The target was a cupin domain-containing protein from Gammaproteobacteria bacterium.

Target sequence: MSKTSRPHLIRAAEIKALPEQQHLHQFNRRAVRMTRGLGTAAGLERIGIHLIRLPPGHDSTQFHSHSADEEFIYILEGRAIAEIGDLECEVGPGDFIGLPVPSPAHNLRNSFAEDCHYLVGGERNPLDVVDYPRIRRSMLKRPRRWVNWDDLNEID

Starting binder sequence: MTKEEKIKARRKHYARLLAVVIRRFKDDPLMIEYIRLYSKFIGSGDPEEKEKYKKLVMKVYEEANK

Co-folded model of the target and the binder:
Amino acid sequence: MSKTSRPHLIRAAEIKALPEQQHLHQFNRRAVRMTRGLGTAAGLERIGIHLIRLPPGHDSTQFHSHSADEEFIYILEGRAIAEIGDLECEVGPGDFIGLPVPSPAHNLRNSFAEDCHYLVGGERNPLDVVDYPRIRRSMLKRPRRWVNWDDLNEID
Amino acid sequence: MTKEEKIKARRKHYARLLAVVIRRFKDDPLMIEYIRLYSKFIGSGDPEEKEKYKKLVMKVYEEANK
Repeated sequence: MSKTSRPHLIRAAEIKALPEQQHLHQFNRRAVRMTRGLGTAAGLERIGIHLIRLPPGHDSTQFHSHSADEEFIYILEGRAIAEIGDLECEVGPGDFIGLPVPSPAHNLRNSFAEDCHYLVGGERNPLDVVDYPRIRRSMLKRPRRWVNWDDLNEID
Repeated sequence: MTKEEKIKARRKHYARLLAVVIRRFKDDPLMIEYIRLYSKFIGSGDPEEKEKYKKLVMKVYEEANK
């Protein structure tokens, strides 16, 4: 799809007609979500915006933090358990999570019987480093590389 | 851990990451400068360092869109 031909306005019915794409996280088997990419559909390059359906029993991602990308989550329907640093709390429709830089590592878990629907948005900084403290790895976007934290301990 | 200890640990983490980038990956001057600035910025609150960081990010966006 050409970026120069993308619409500014996408109606709710058109959004519903977008196919859901399954997103899996390679380091968390529980992390399974269905996505519709709104930002890309409207030609946004610097902001990623997705509608998410998080099924029961699944996580949104692996617990992580960003070095550059600010991120937000806005809950539309259903419930989830939000992990934000040491905080663990239930979130539901109308709740907003803002994640400036720096912010704690975070994740959503759907421990409830119904789908959780939310809007997630974030910057698409090419320099972003994503830290995954529970698996002790970082993702560099430039160059595109995983770095094991055990390798960092060897540098002095 | 206290807040101060967490900030110090994150700064050390990113300093080590810088060393890995320099040692194990081909030089990327923009990435190296970013990690160096980020390690100074994190926890400082210094507006001048924050502005340098923002300008660098915009420069990288411009290069990526060529």

All structures and binding outcomes reported here were computed, not measured, and however plausible they look they remain predictions.

**Variant Y34H/N65D**

For the binder carrying Y34H/N65D, association with the target was predicted to be disfavored relative to the working design, which at this point was the starting binder. Y34, on helix 2 of the binder, had hydrogen-bonded to the target's S67, at both its side chain and its backbone, and had packed against the target's A68 and L127. N65, near the end of helix 3, had made only slight contact with the target's E45. Neither replacement was placed with confidence, so their new contacts could not be read. Histidine is smaller and more polar than tyrosine and may have covered L127 less well, but the two mutations were not separated. The starting binder remained the working design.

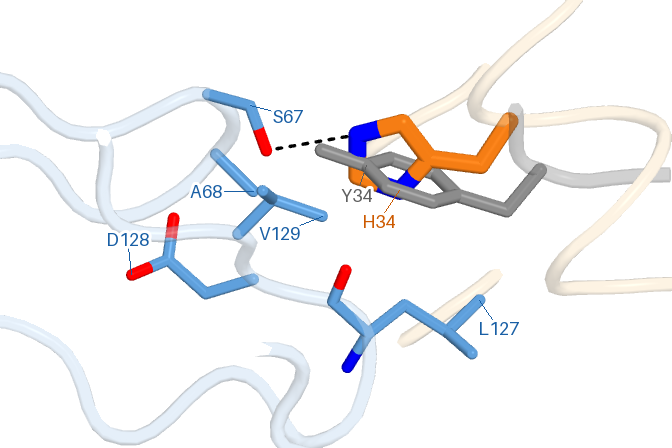
Close-up of Y34H, with the old side chain in gray, the new one in orange and target residues, including S67, A68 and L127, in blue. In every panel, a dashed line is a polar contact in that particular model; the text counts only contacts that most of the models share.

**Variant L17F**

The predicted affinity of the L17F variant for the target was lower than that of the working design. L17 lay on helix 1 of the binder, where it packed against the target's V129, L140 and V147, a wholly hydrophobic group. Phenylalanine is also hydrophobic, so polarity does not account for the result. Its greater bulk may have been hard to fit, although the model gave no reliable placement for the new side chain. The mutation was not carried forward.

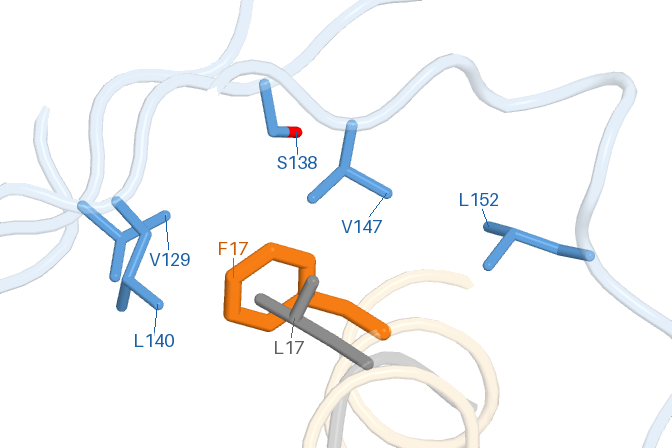
Close-up of L17F near target residues V129, L140 and V147.

**Variant E33K**

Once E33K was introduced, the binder was predicted to become a far tighter one. The mutation reversed a charge on helix 2, yet neither E33 nor K33 held a steady contact with the target. What changed was the pose as a whole. On helix 1, the binder's R10 now hydrogen-bonded to the backbone of the target's S67, Y14 packed against D131, and R16 packed against I155. In exchange, the binder's F25 lost its packing on L140, and D28 lost its salt bridge with R142. The contacts do not show why a change at position 33 should have had this effect. E33K was kept, and this variant became the working design.

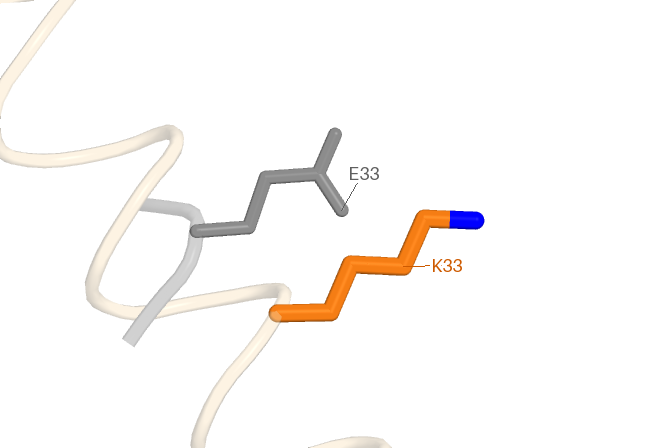
Close-up of E33K, with the old binder laid onto the new pose and no target residue close enough to be drawn.

**Variant V57A**

The V57A variant was set against the working design, now carrying E33K, and its predicted binding to the target was far superior. V57, on helix 3 of the binder, had packed against the target's L127, whereas A57 only grazed it. The gains appeared elsewhere: the binder's L18 packed against L140, and the side chain of Y38 hydrogen-bonded to the backbones of D128 and K141, having given up a similar bond to the backbone of L127. A smaller side chain at position 57 may have let the neighboring helices settle more closely on the target. V57A was kept alongside E33K.

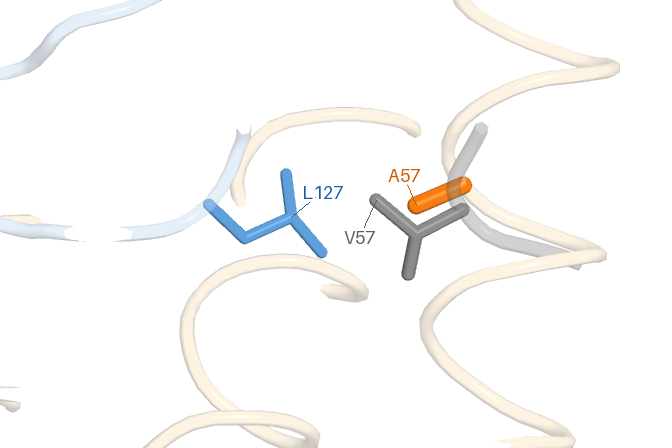
Close-up of V57A near target residue L127.

**Variant I42V**

For the binder carrying I42V, association with the target was predicted to be on par with the working design. I42, on helix 2, packed against the target's V129. The slightly smaller V42 touched V129, S67 and L127 only lightly. The binder's R10 gained packing on P102, while F25 lost its packing on P143. Both side chains at position 42 are aliphatic, which may be why so little changed. The mutation was not carried forward.

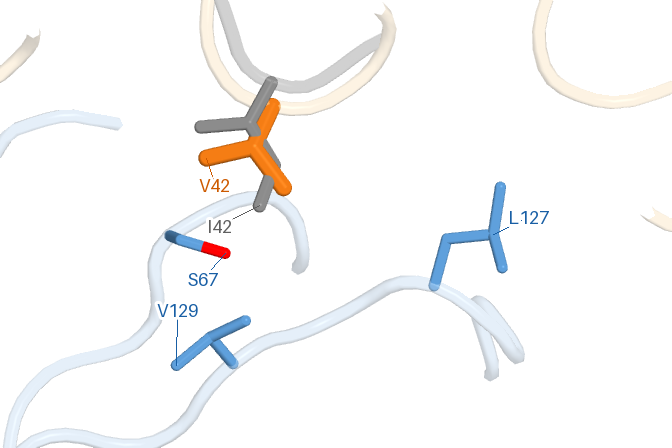
Close-up of I42V near target residues S67, L127 and V129.

**Variant F41E**

The F41E variant's predicted affinity for the target was far lower than that of the working design. F41 sat on helix 2 and packed against the target's A68, N125 and L127. E41 kept no steady contact with the target. Nearby, the binder's Y38 lost its hydrogen bond to the backbone of K141, I42 its packing on V129, and M58 its packing on L127. A charged side chain was probably a poor replacement for an aromatic ring against L127 and A68. The working design stood unchanged.

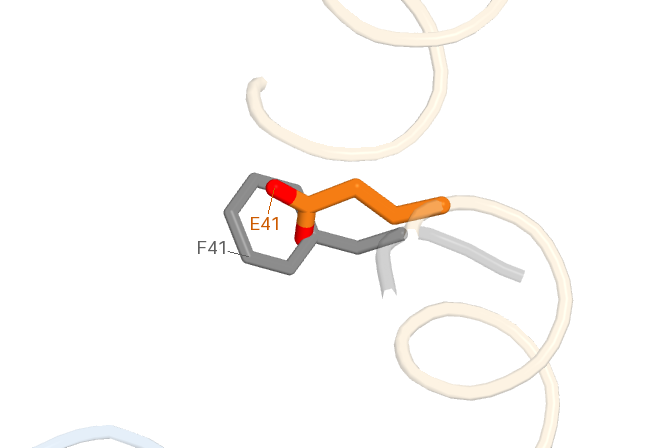
Close-up of F41E, with the old binder laid onto the new pose and no target residue close enough to be drawn.

**Variant Y14F/Y34L**

With Y14F/Y34L introduced, the binder was predicted to become a weaker one. Y14, on helix 1, had packed against the target's S67, V129 and D131 and hydrogen-bonded to D131. F14 kept the packing on S67 and V129 but made no contact with D131. Y34, on helix 2, had packed against L127, R142 and P143 and hydrogen-bonded to the backbone of R142, whereas L34 only brushed R142 and P143. Both mutations removed a hydroxyl group, and the loss of these polar contacts may have contributed, though the share of each is unknown. Neither was kept.

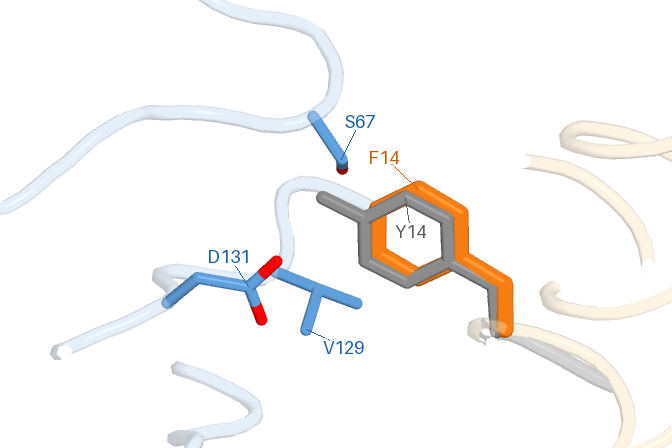
Close-up of Y14F near target residues S67, V129 and D131.

**Variant F41M**

The F41M variant was compared with the working design, and its binding to the target was predicted to be far inferior. M41 still packed against the target's L127, but the contacts that F41 had made with A68 and N125 were gone. The binder's Y38 also lost its hydrogen bond to the backbone of K141, and L18 and I42 lost their packing on L140 and V129. Methionine is hydrophobic but lacks an aromatic ring, so hydrophobicity alone seemingly did not suffice here. F41 was retained.

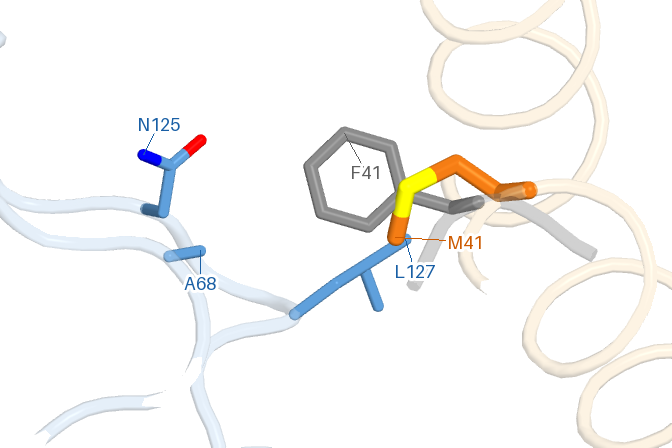
Close-up of F41M near target residues A68, N125 and L127.

**Variant A57I**

For the binder carrying A57I, association with the target was predicted to be strongly disfavored relative to the working design. A57, on helix 3, touched the target's L127 only lightly, and I57 had no steady contact at all. The whole pose shifted. The binder's R10 lost its hydrogen bond to the backbone of S67, and Y14 its packing on S67 and V129, while F25 regained L140 and D28 its salt bridge with R142. The larger side chain may have been too bulky for this position. A57 was retained.

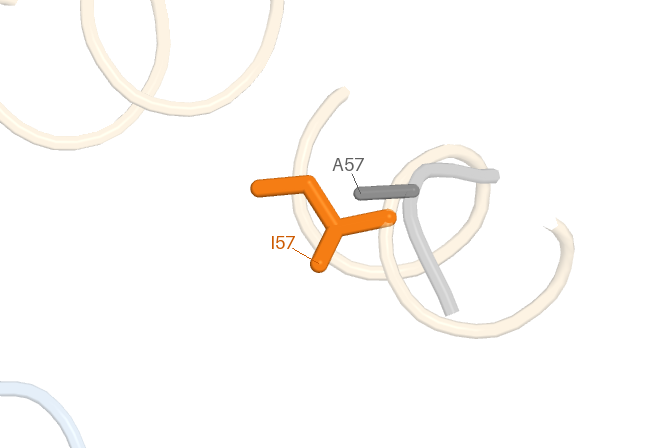
Close-up of A57I, with the old binder laid onto the new pose and no target residue close enough to be drawn.

**Variant R16L**

The predicted affinity of the R16L variant for the target was about the same as that of the working design. R16, on helix 1, packed against the target's L152 and hydrogen-bonded to that residue's backbone and to N153. L16 had no such hydrogen bonds, but it packed against L152 and I155. Hydrophobic contact may have made up for the lost polar ones. The mutation was not carried forward.

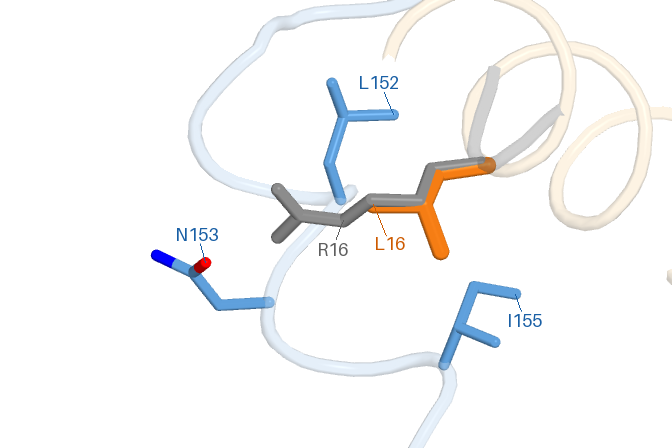
Close-up of R16L near target residues L152, N153 and I155.

**Variant R23E/F41V**

Once R23E/F41V was introduced, the binder was predicted to become a far weaker one. R23, on helix 1, had packed against the target's I155, while E23 made no steady contact. On helix 2, V41 kept only the L127 part of F41's contacts, losing A68 and N125. The binder's R24 also lost its salt bridge with the target's D151. An acidic side chain at position 23 was probably unwelcome near the acidic D151 and E154, but the losses at position 41 may have mattered as much. Neither mutation was kept.

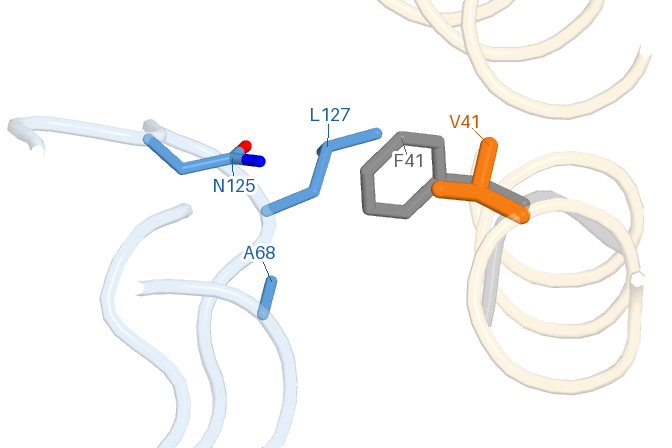
Close-up of F41V near target residues A68, N125 and L127.

**Variant Y61E**

The Y61E variant was set against the working design, and its predicted binding to the target was all but indistinguishable. Y61, on helix 3, packed against the target's R142. E61 did the same and added a salt bridge, as suits an acidic side chain beside a basic one. Other contacts were traded: the binder's R10 gained P102, but L18 lost L140, and R24 lost its hydrogen bond to the backbone of W146. These losses may have offset the new salt bridge. Y61 stayed in place.

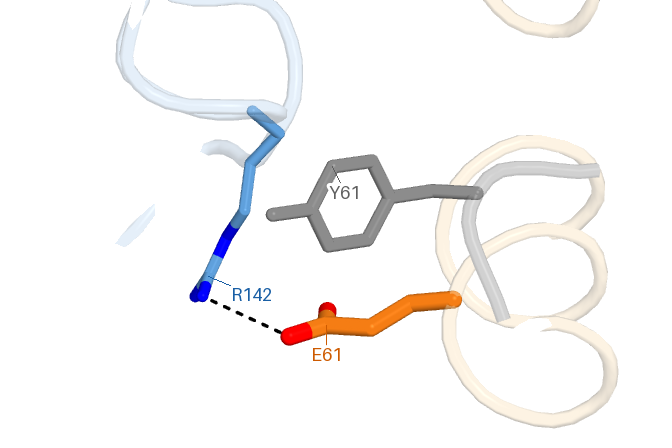
Close-up of Y61E near target residue R142, with the old binder laid onto the new pose.

**Variant L17F/A19P**

For the binder carrying L17F/A19P, association with the target was predicted to be strongly disfavored relative to the working design. Both positions lay on helix 1. L17 now packed against the target's V129, S138 and V147, and A19 packed against I155. Neither new side chain was placed with confidence. Proline generally disrupts the interior of a helix, which may have added to the difficulty already seen with L17F alone, though A19P was not tested by itself. The working design was unchanged.

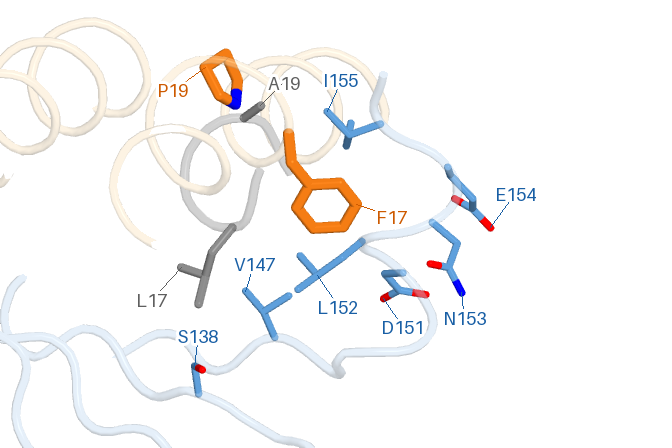
Close-up of L17F/A19P, with the variant laid onto the earlier design's pose, near target residues including S138, V147, L152 and I155.

**Variant H13Y/R16H**

The H13Y/R16H variant's affinity for the target was predicted to be far lower than that of the working design. H13, on helix 1, hydrogen-bonded to the target's D131 and packed against W149. One turn along, R16 contacted L152 and N153. Neither Y13 nor H16 had a reliable placement, so the contacts cannot explain the loss. R16L had been tolerated, which hints that H13 may have mattered more, but H13Y was never tested alone. Both original residues were retained.

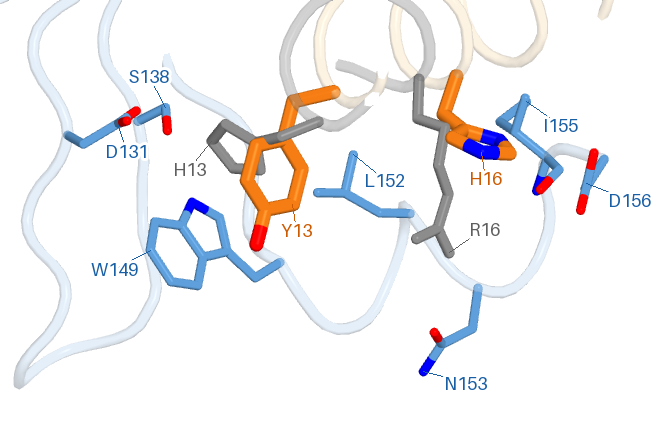
Close-up of H13Y/R16H, with the variant laid onto the earlier design's pose, near target residues including D131, W149, L152 and N153.

**Variant R10L**

With R10L introduced, the binder was predicted to become a far weaker one. R10, toward the start of helix 1, hydrogen-bonded to the backbone of the target's S67. L10 could not form that bond and only skimmed P102. The binder's M58 also lost its packing on L127. The loss of a polar side chain able to reach S67 may account for much of the result. R10 was retained.

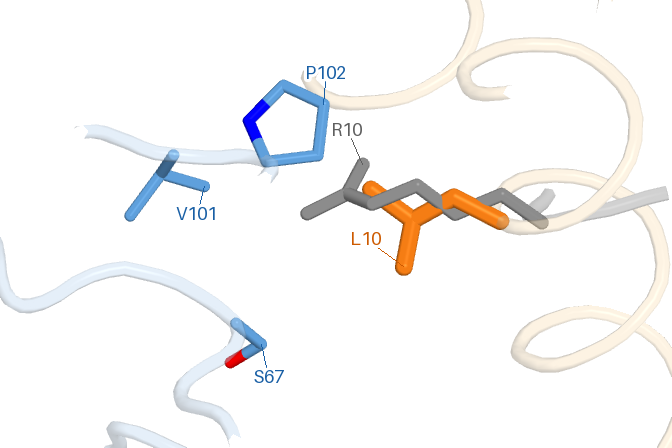
Close-up of R10L near target residues S67, V101 and P102.

**Variant F25L**

The F25L variant was compared with the working design, and its predicted binding to the target was about equal. F25, in the loop after helix 1, packed against the target's P143, while L25 had no steady contact. The binder's R23 gained a hydrogen bond to the backbone of E154, and R24 lost one to the backbone of W146. The packing on P143 seemingly contributed little. F25 was left in place.

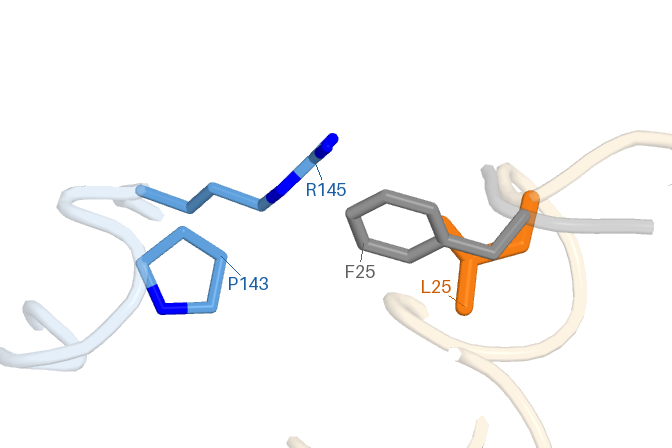
Close-up of F25L near target residues P143 and R145.

**Variant R16K**

For the binder carrying R16K, association with the target was predicted to be on par with the working design. K16 lost R16's hydrogen bonds to N153 and to the backbone of L152, but it packed against L152 and I155, the same two residues that L16 had reached. Contact with this hydrophobic pair may be enough at position 16, whether or not the side chain is charged. The mutation was not carried forward.

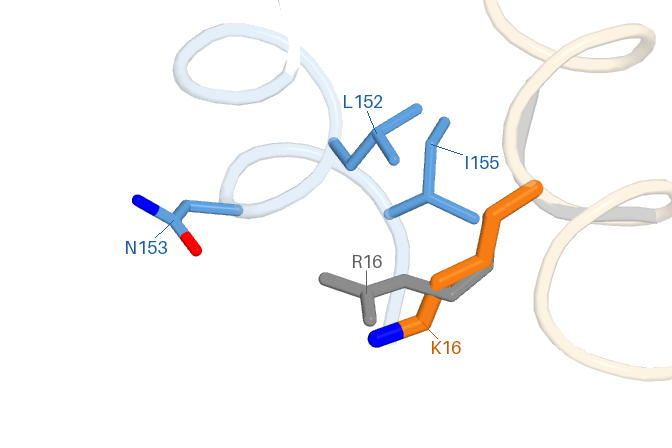
Close-up of R16K near target residues L152, N153 and I155.

**Variant L17I/I42V**

The predicted affinity of the L17I/I42V variant for the target was higher than that of the working design. On helix 1, I17 kept L17's packing on the target's S138 and V147 and exchanged V129 for L152. On helix 2, V42 again made only light contact with S67, L127 and V129. The binder's Y38 gained packing on D128, while F25 lost P143. I42V alone had made little difference, so L17I may have supplied the gain, perhaps through its different aliphatic shape, but a joint effect cannot be excluded. Both mutations were kept.

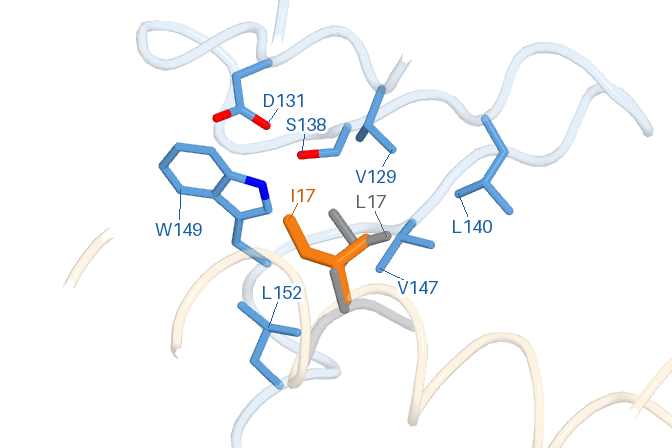
Close-up of L17I near target residues including V129, S138, V147 and L152.

**Final design**

The last variant was the best overall. It carried L17I, E33K, I42V and V57A, and was predicted to bind far more strongly than the starting binder.

Final binder sequence: MTKEEKIKARRKHYARILAVVIRRFKDDPLMIKYIRLYSKFVGSGDPEEKEKYKKLAMKVYEEANK

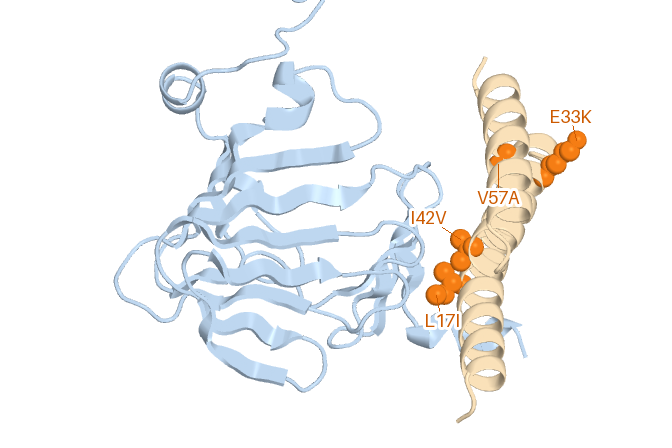
The whole final complex, with the target in pale blue, the binder in pale orange and the side chains that differ from the start shown as orange spheres.

**What this target wants from a binder**

The predictions favor a three-helix binder whose first two helices carry most of the interface. The clearest requirement is at position 41, where phenylalanine covers the target's A68, N125 and L127. Glutamate and methionine each scored far worse there, as did valine in company with R23E. At position 17, a compact aliphatic side chain suits the target's S138, V147 and L152. Isoleucine appeared in the best design, whereas phenylalanine was disfavored both times it was tried.

Polar reach matters along helix 1. Arginine is favored over leucine at position 10, near the target's S67 and P102, although its hydrogen bond to S67 did not appear in the final model. H13 and Y14 both hydrogen-bond to D131, and R24 forms a salt bridge with D151. Changes at positions 13 and 14 were unfavorable, but only in combination with others. Tyrosine at position 34 likewise looks preferable to histidine or leucine, with the same reservation.

Position 57 favors a small side chain: alanine outperformed both valine and isoleucine. Lysine at position 33 was strongly favored over glutamate, for reasons the contacts do not reveal. Positions 16, 25, 42 and 61 tolerated the single changes tried, which makes them reasonable places to vary for other purposes.

The predictions advise against charge or lost aromaticity at position 41, bulk at positions 17 and 57, and, more tentatively, proline within helix 1 or an acidic side chain at position 23, near the target's own acidic residues.